Nanobody mutations against a PF0864-like domain protein

The site on this target, a transcriptional regulatory protein PF0864-like C-terminal domain-containing protein from Bacteroidota, posed a problem of mixed chemistry. Its strands carried aliphatic side chains among acidic ones, next to a helix and a short loop. A binder had to cover the nonpolar surface without leaving buried polar groups unpaired.

Target sequence: MPIKSYLAHAVTGKKEELKNALLRLPQCEVVLAENQDIIALVTDTVNEDEEDLLKEKIETIPSLKLLSLVSGFQTPQN

Starting nanobody (VHH) sequence: EVQLVESGGGVVQPGGSLRLSCAASGFTSRIRPMYWYRQAAGIERELIASIAILLPPQYVDSVKGRFTISRDNSENTMYLQMNSLRAEDTGLYYCAKSKSNLVSEEFEPAEEVYWGQGTLVTVSS

In silico complex, binder last:
């Protein structure tokens, strides 16, 4: 049951649009970073296949410039 | 269908410790922020601790250093370890879970949450 953290880099000027697109995905939890055009997000899926499908869906969002997996974000899961 | 059930409350002497648990069931997401609130008689419910995956745990000043919030997503359970309890800690303690997948960095009451029924903590001297 993967929980993964990403930085989602918005197309310039489209951070609000990216935020709204990510919020429509219930498997995503969204934190607005103070840095311009970056949104932090967590994904929660039942298996790696669902995680891969969710990642592919996120990568089709037009307001997304780049999605980076971040190994420095903490999960409370042991 | 969704449910939050607090447990672990009781009567304890000043300086004592208690560990509260909040079991979550029926939720489709494990990752929404969760909170502890408390309510003393005659006052409004107060946010005392918050936990979210991407943020460090946060606390109201009156409990910092004494209370620790933690979370086990594999068991859908949140905890509050309360040490060095004082008479003013007496009250009804509520678990809450955010309805929103937008996480606030500020320590402030969440706009929409699911509530538990509460567990009573009494610090008697």
């Amino acid at each position: 049951m993967p929980i993964k953290s990403y930085l989602a880099h918005a197309v310039t000027g489209k951070k609000e649009e990216l935020k709204n697109a990510l919020l429509r995905l219930p498997q995503c939890e969204v934190v607005l970073a103070e840095n311009q055009d970056i949104i932090a997000l967590v994904t929660d899926t039942v298996n790696e296949d669902e995680e891969d499908l969710l990642k592919e869906k996120i990568e089709t969002i037009p307001s997304l410039k780049l999605l980076s997996l971040v190994s420095g974000f903490q999960t409370p899961q042991n | 269908e969704v449910q939050l059930v607090e447990s672990g409350g009781g009567v304890v002497q000043p300086g004592g410790s208690l560990r509260l648990s909040c079991a979550a069931s029926g939720f489709t997401s494990r990752i929404r922020p969760m909170y502890w609130y408390r309510q003393a008689a005659g006052i409004e419910r107060e946010l005392i601790a918050s936990i979210a995956i991407l943020l460090p745990p946060q606390y109201v000043d009156s409990v910092k250093g004494r209370f620790t919030i933690s979370r086990d997503n594999s068991e859908n359970t949140m905890y509050l370890q309360m040490n060095s309890l004082r008479a003013e800690d007496t009250g009804l303690y509520y678990c809450a879970k955010s309805k929103s997948n937008l996480v606030s960095e500020e320590f402030e009451p969440a706009e929409e949450v699911y509530w538990g029924q509460g567990t009573l903590v009494t610090v008697s001297s």

All structures and effects on binding were computed predictions, and none was measured. Residues were numbered sequentially along each chain, without an antibody numbering scheme. Each candidate was made from the best design up to that point, called the parent, and compared with it. All mutations were in the binder.

1. I31L in CDR1 was combined with E105P in CDR3. Ile31 had packed against target Ile3, Glu29, Val42 and Asp44, while Glu105 lay on target Val31, close to the like-charged Glu34. The candidate scored above the starting design and became the parent. Leu31 kept the old contacts except Val42, Pro105 only grazed target Leu32, and binder Val103 gained a backbone hydrogen bond with that leucine. Relief of charge repulsion and better strand pairing may have helped, although neither mutation was tested alone.

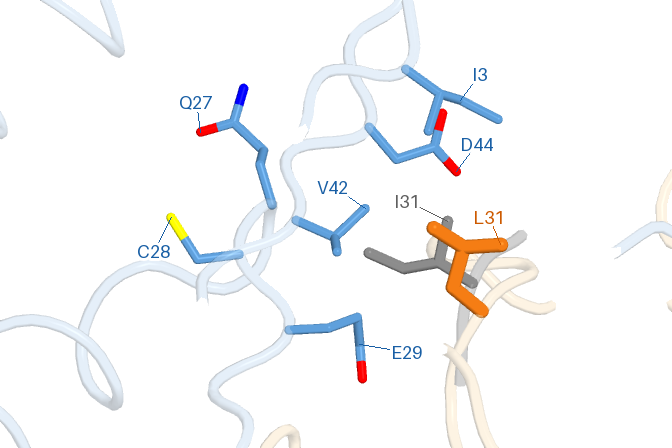
I31L near target Ile3, Glu29, Val42 and Asp44, with the old side chain in gray, the new one in orange and target residues in blue. Each close-up shows one of several predicted models, with close polar atoms joined by dashes; the text counts only contacts that most of the models share.

2. L102Y replaced a CDR3 leucine that rested on target Leu23 and Leu32. It was predicted to be deleterious. The tyrosine kept both contacts and reached target Lys19 and Val30, but binder Arg32 lost its salt bridge to target Glu29. Fitting the larger ring may have shifted the binder at the expense of CDR1.

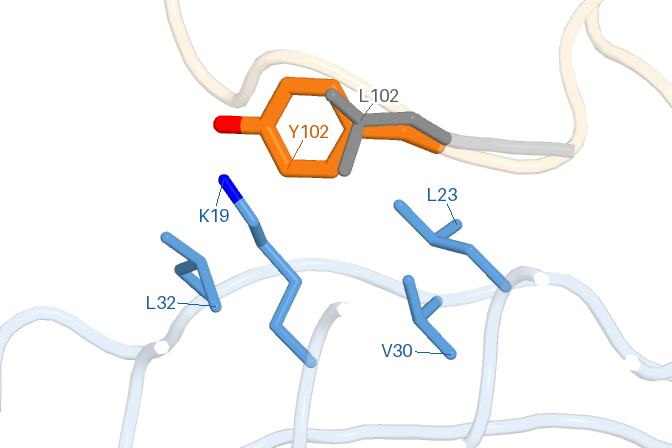
L102Y with target Lys19, Leu23, Val30 and Leu32.

3. R32D reversed the charge of a CDR1 arginine that formed a salt bridge with target Glu29 and a hydrogen bond to the backbone of target Pro26. This candidate scored far below the parent. The binder could not be placed reliably, so no new contacts could be assigned. Aspartate probably replaced attraction to Glu29 with repulsion.

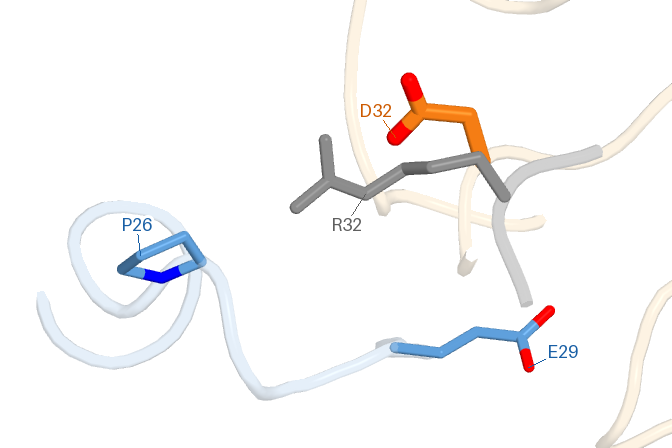
R32D with target Pro26 and Glu29.

4. R30Y and L31F put two aromatic rings into CDR1. Arg30 had touched target Ile3 and formed a salt bridge with Asp44, and Leu31 had contacted both residues as well as target Glu29. The pair scored below the parent. Tyr30 lay against target Pro26, Gln27 and Asp44, and Phe31 against target Ile3, Asp44 and Thr75. The new packing apparently did not repay the loss of the salt bridges made by binder Arg30 and Arg32.

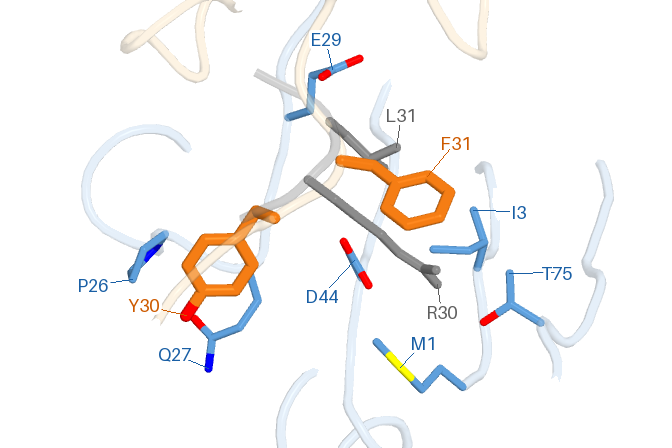
R30Y and L31F among target Ile3, Pro26, Gln27, Asp44 and Thr75.

5. N101S and V103P altered the stretch of CDR3 that paired with a target strand. Asn101 had hydrogen-bonded to the backbone of target Leu23, Leu25 and Cys28, and its main chain paired with Val30. Val103 had paired with target Val30 and Leu32 and packed against Val31. The combination was predicted to be strongly deleterious, and no reliable binding mode emerged. Serine was probably too short to reproduce the asparagine's bonds, and proline lacked the amide hydrogen for strand pairing, but their effects could not be separated.

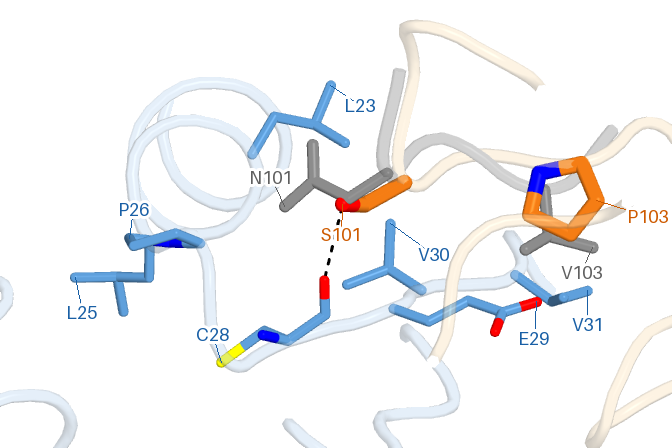
N101S and V103P with target Leu23, Leu25, Cys28, Val30 and Val31.

6. I51N introduced a polar side chain at a CDR2 position with no consistent target contact. The result scored below the parent. Asn51 made only a glancing contact with target Pro76, while several CDR1 contacts rearranged. The isoleucine may have supported the binding loops through packing within the nanobody.

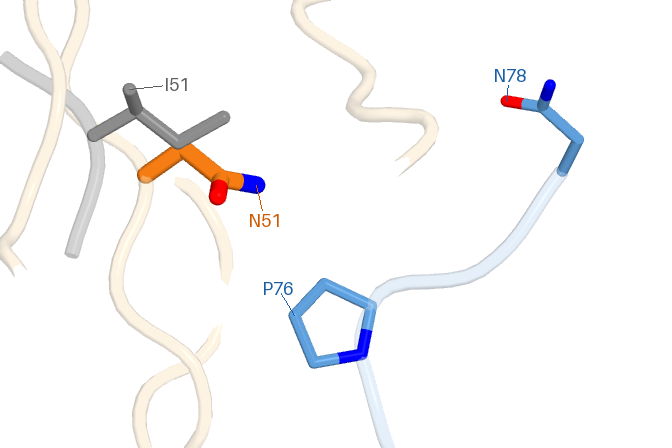
I51N with target Pro76 and Asn78.

7. N101G removed the side chain that bonded to the backbone of target Leu23, Leu25 and Cys28 and packed against Leu23 and Glu29. The candidate scored far below the parent. Glycine retained only the main-chain bond with target Val30, and binder Val103 lost its bond with target Leu32. This suggested that the asparagine side chain anchored CDR3 at the end of the target helix.

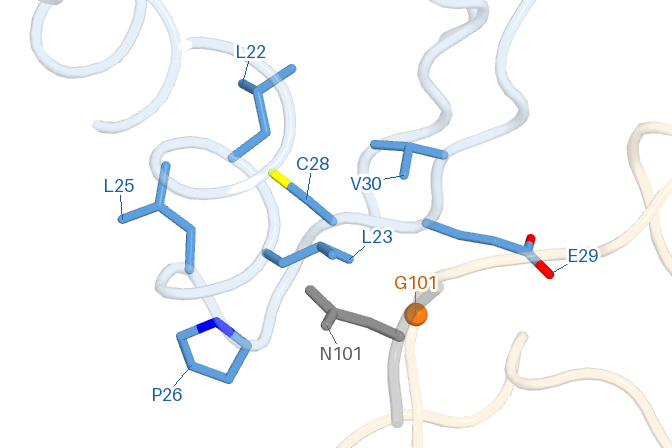
N101G with target Leu23, Leu25, Cys28 and Val30.

8. N101W put a bulky indole in place of the same asparagine, which had bridged the backbone groups of target Leu23, Leu25 and Cys28. The predicted effect was strongly deleterious. Modelling gave no trustworthy arrangement of the complex. Tryptophan presumably could neither fit the space nor supply the amide's set of hydrogen bonds.

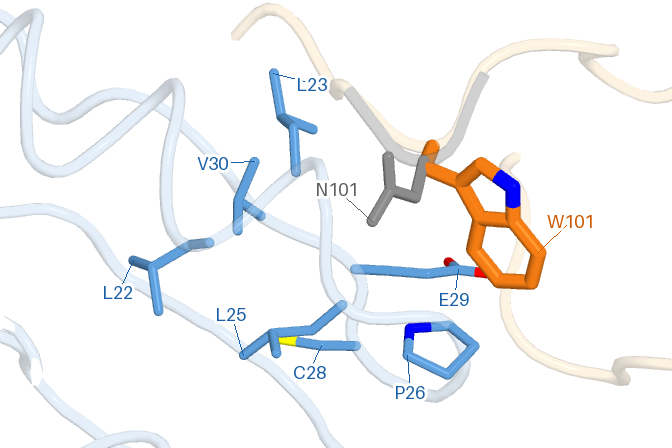
N101W beside target Leu22, Leu23, Leu25 and Cys28.

9. N101P exchanged that asparagine, with its bonds to the target's helix end and adjoining loop, for a rigid ring. It scored far below the parent. Proline still touched target Leu23 and kept the main-chain bond with Val30, but the side-chain hydrogen bonds were gone, and binder Arg32 lost its bond to target Pro26. Loss of the amide was the simplest explanation common to the substitutions here.

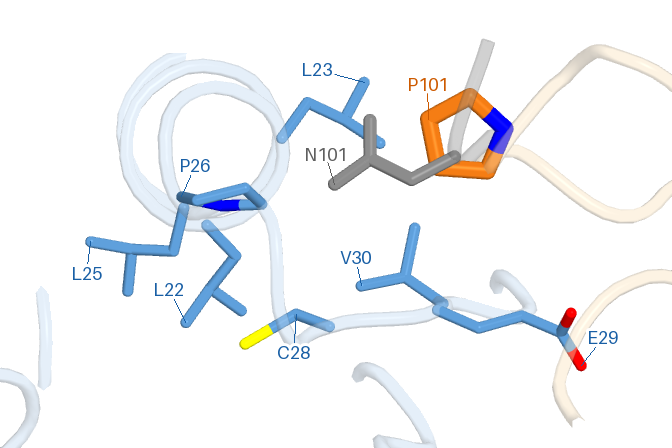
N101P with target Leu23, Pro26, Cys28 and Val30.

10. R30T was paired with V103I. Arg30 had contacted target Ile3 and formed the salt bridge to Asp44, while Val103 lay on target Val31. Together the mutations were predicted to be strongly deleterious. Thr30 scarcely reached Asp44, whereas Ile103 preserved the valine's packing and backbone bonds. The lost salt bridge was a plausible cause, though a cost from the larger isoleucine could not be excluded.

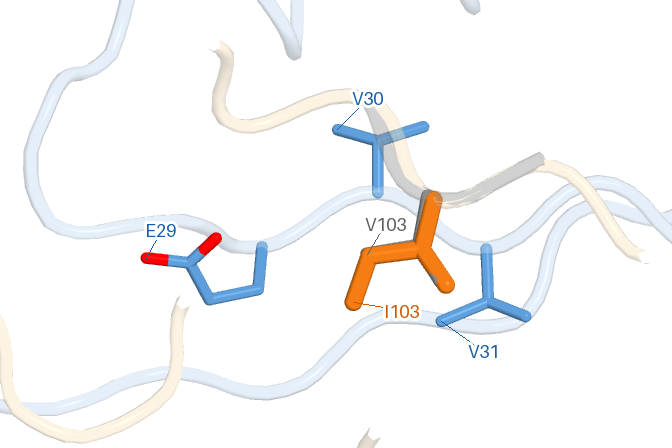
V103I with target Glu29, Val30 and Val31.

11. S29T and L102R changed a CDR1 serine that hydrogen-bonded to target Glu29 and the leucine that covered target Leu23 and Leu32. This candidate scored below the parent. Thr29 merely brushed target Asp44, Arg102 kept only the Leu23 contact, and binder Arg32 lost its salt bridge. Reduced nonpolar coverage and poorer pairing with Glu29 may both have contributed.

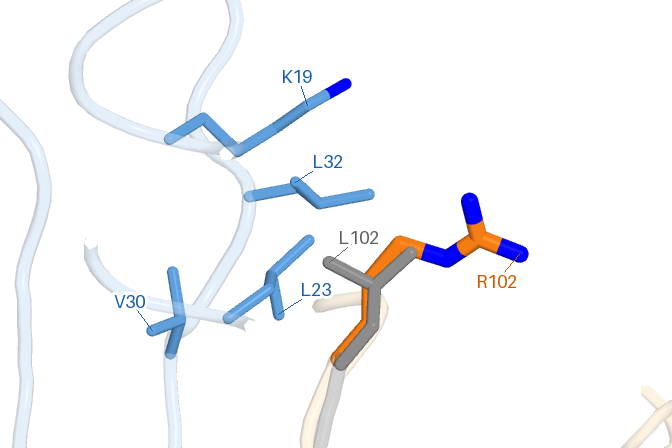
L102R with target Lys19, Leu23, Val30 and Leu32.

12. L102D and V103E placed acids where Leu102 had packed against target Leu23 and Leu32, and Val103 against target Val31. The double mutant scored far below the parent. Asp102 formed a salt bridge with target Lys19 but lost Leu32. Glu103 sat near the like charge of target Glu29 and lost both the Val31 packing and the backbone bond with Leu32. Repulsion and lost nonpolar contact probably outweighed the new ion pair.

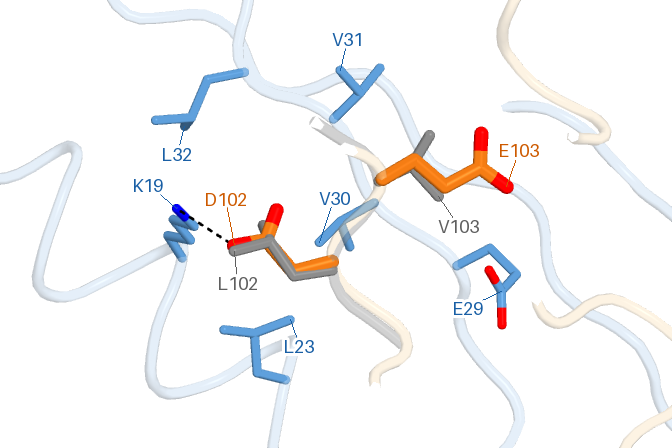
L102D and V103E with target Lys19, Leu23, Glu29, Val31 and Leu32.

13. A52G removed the methyl group of a CDR2 residue that had no lasting contact with the target. The mutation was predicted to be deleterious. Glycine made no steady contact either, but binder Ser29 and Arg32 lost their hydrogen bonds to target Glu29 and Pro26, respectively. Any effect was probably indirect, perhaps through a more flexible loop.

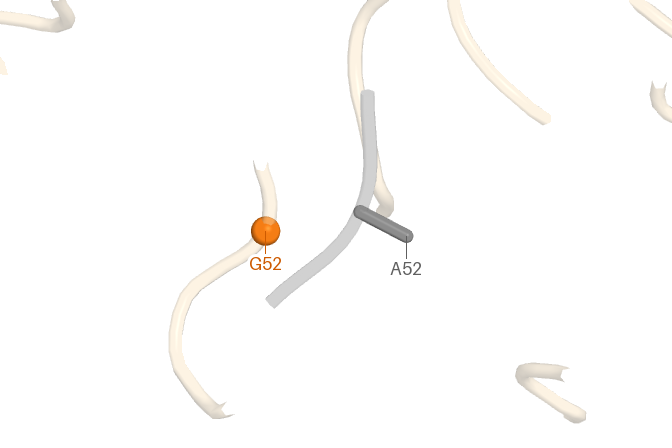
A52G, with no target residue near enough to be drawn.

14. L31Y enlarged the side chain lying among target Ile3, Glu29 and Asp44. It scored below the parent. Tyrosine touched the same residues, but binder Arg30 lost its packing against Asp44, and Arg32 lost its bond to target Pro26 and its packing against Glu29. As may have happened in candidate 4, a ring here seemed to disturb the neighbouring CDR1 residues.

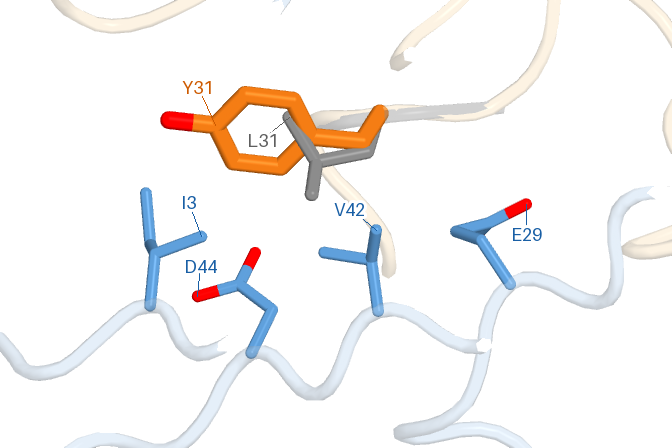
L31Y with target Ile3, Glu29, Val42 and Asp44.

15. I51V and L54F were both in CDR2, where Ile51 had no regular target partner and Leu54 touched target Val31, Val42 and Phe73. The pair was predicted to be deleterious. Phe54 kept the two valines and traded Phe73 for target Ser5 and Ala40, while Val51 stayed out of the interface. Binder Arg30 lost its packing against target Asp44, but the contacts did not clearly explain the result.

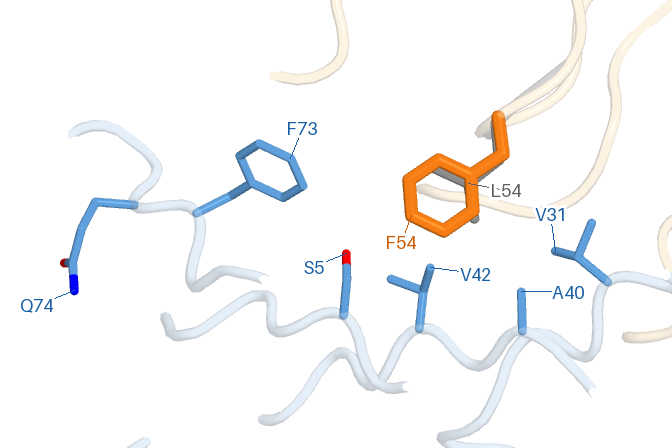
L54F with target Ser5, Val31, Ala40, Val42 and Phe73.

16. I53V shortened a CDR2 side chain that rested on target Glu29 and Val42. The candidate scored below the parent. Val53 retained only Val42, and binder Ser29 lost its hydrogen bond to Glu29, while Arg32 and Asn101 lost their packing against it. In this background, the smaller residue may have loosened the cluster around that glutamate.

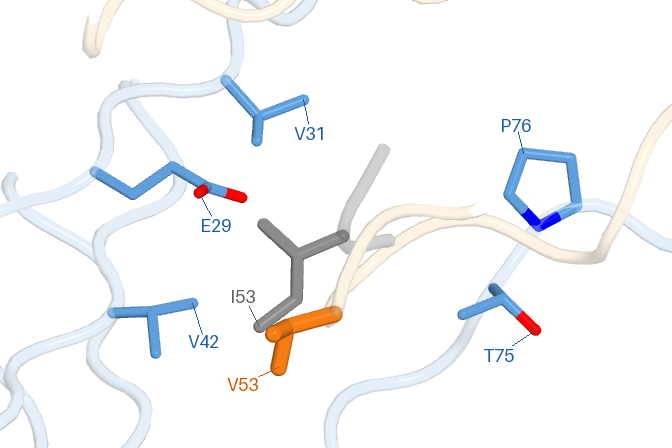
I53V with target Glu29, Val31, Val42 and Thr75.

17. S29R substituted a long, positively charged side chain for the serine that hydrogen-bonded to target Glu29. The mutation was predicted to be beneficial and was carried forward in the new parent. Arg29 gave up that bond and lay against target Pro26 and Gln27. Coverage of this loop may have supplied the gain, possibly aided by general attraction to the acidic site, although no new salt bridge appeared.

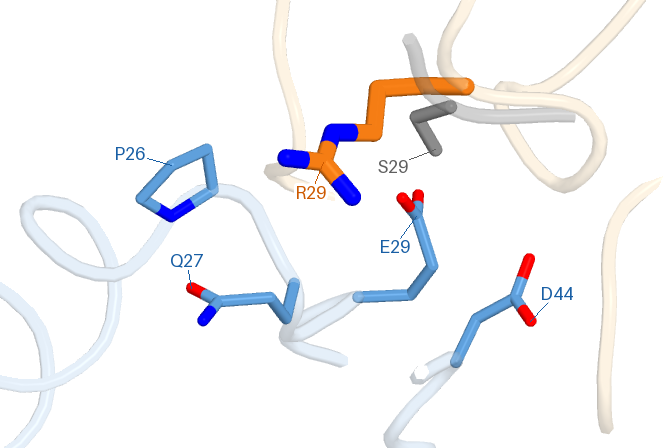
S29R with target Pro26, Gln27, Glu29 and Asp44.

18. I53V was made again, now in the parent carrying Arg29, where Ile53 still contacted target Glu29 and Val42. This candidate scored above the parent and replaced it. Val53 kept both contacts, and the only loss was between binder Leu55 and target Val31. The contacts did not explain the gain, but the contrast with candidate 16 suggested that valine suited this position only when the packing around Glu29 stayed intact.

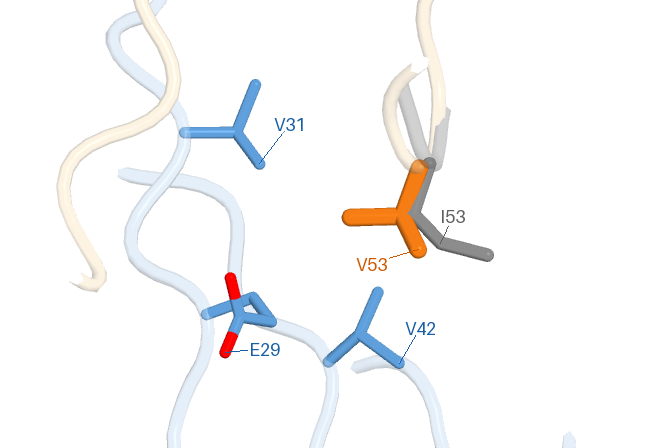
I53V beside target Glu29, Val31 and Val42.

19. L31I was combined with N101P. Leu31 had touched target Ile3, Glu29 and Asp44, and Asn101 had bonded to the backbone of target Leu23, Leu25 and Cys28. The pair scored far below the parent. Ile31 added target Val42, but Pro101 lacked the side-chain hydrogen bonds, and binder Arg32 and Val53 lost their packing against Glu29. Since N101P alone had been strongly deleterious in candidate 9, it was the likelier cause.

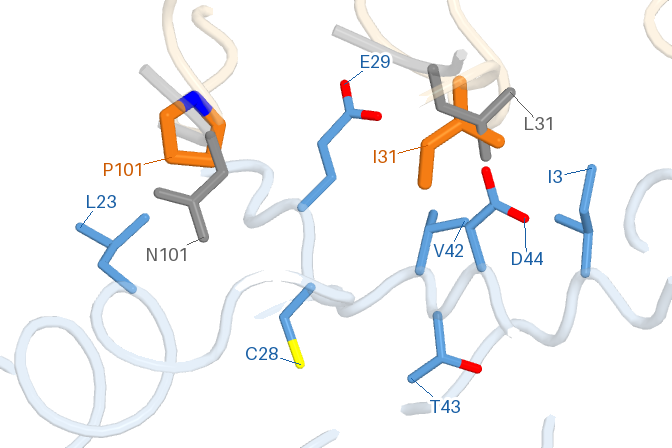
L31I and N101P with target Ile3, Leu23, Cys28, Glu29, Val42 and Asp44.

The best design was candidate 18, which carried S29R, I31L, I53V and E105P. It scored far above the starting nanobody, and its interface was predicted with confidence.

Final sequence: EVQLVESGGGVVQPGGSLRLSCAASGFTRRLRPMYWYRQAAGIERELIASIAVLLPPQYVDSVKGRFTISRDNSENTMYLQMNSLRAEDTGLYYCAKSKSNLVSPEFEPAEEVYWGQGTLVTVSS

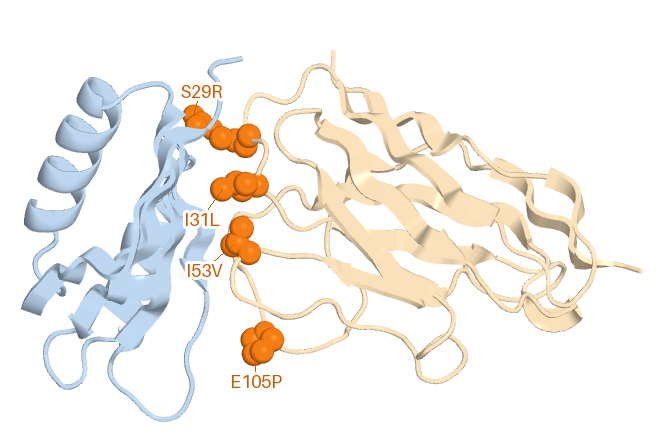
The whole final complex, with the target in pale blue, the binder in pale orange and the side chains that differ from the start as orange spheres.

In CDR3, the predictions favored asparagine at position 101, where its amide bonded to the backbone of target Leu23, Leu25 and Cys28. Every candidate that replaced it scored far below its parent. Beside it, they favored Leu102 over target Leu23 and Leu32, and Val103 on target Val31 with its backbone free to pair along the strand. Proline at binder position 105 avoided placing an acid near target Glu34, although it was assessed only together with I31L.

In CDR1, the predictions favored arginines at positions 30 and 32 to pair with target Asp44 and Glu29, another at 29 to cover target Pro26 and Gln27, and an aliphatic residue at binder position 31. In CDR2, modest aliphatic side chains at 53 and 54 covered the patch around target Val31 and Val42, with Val53 preferred only once Arg29 was present, and binder Ile51 and Ala52 were best left alone. The changes to avoid were acids at binder positions 32, 102 and 103, and aromatic rings at 30, 31, 54 and 102, though several of these were tested only in pairs. Added packing generally did not make up for disturbing the existing salt bridges and hydrogen bonds to the target's backbone.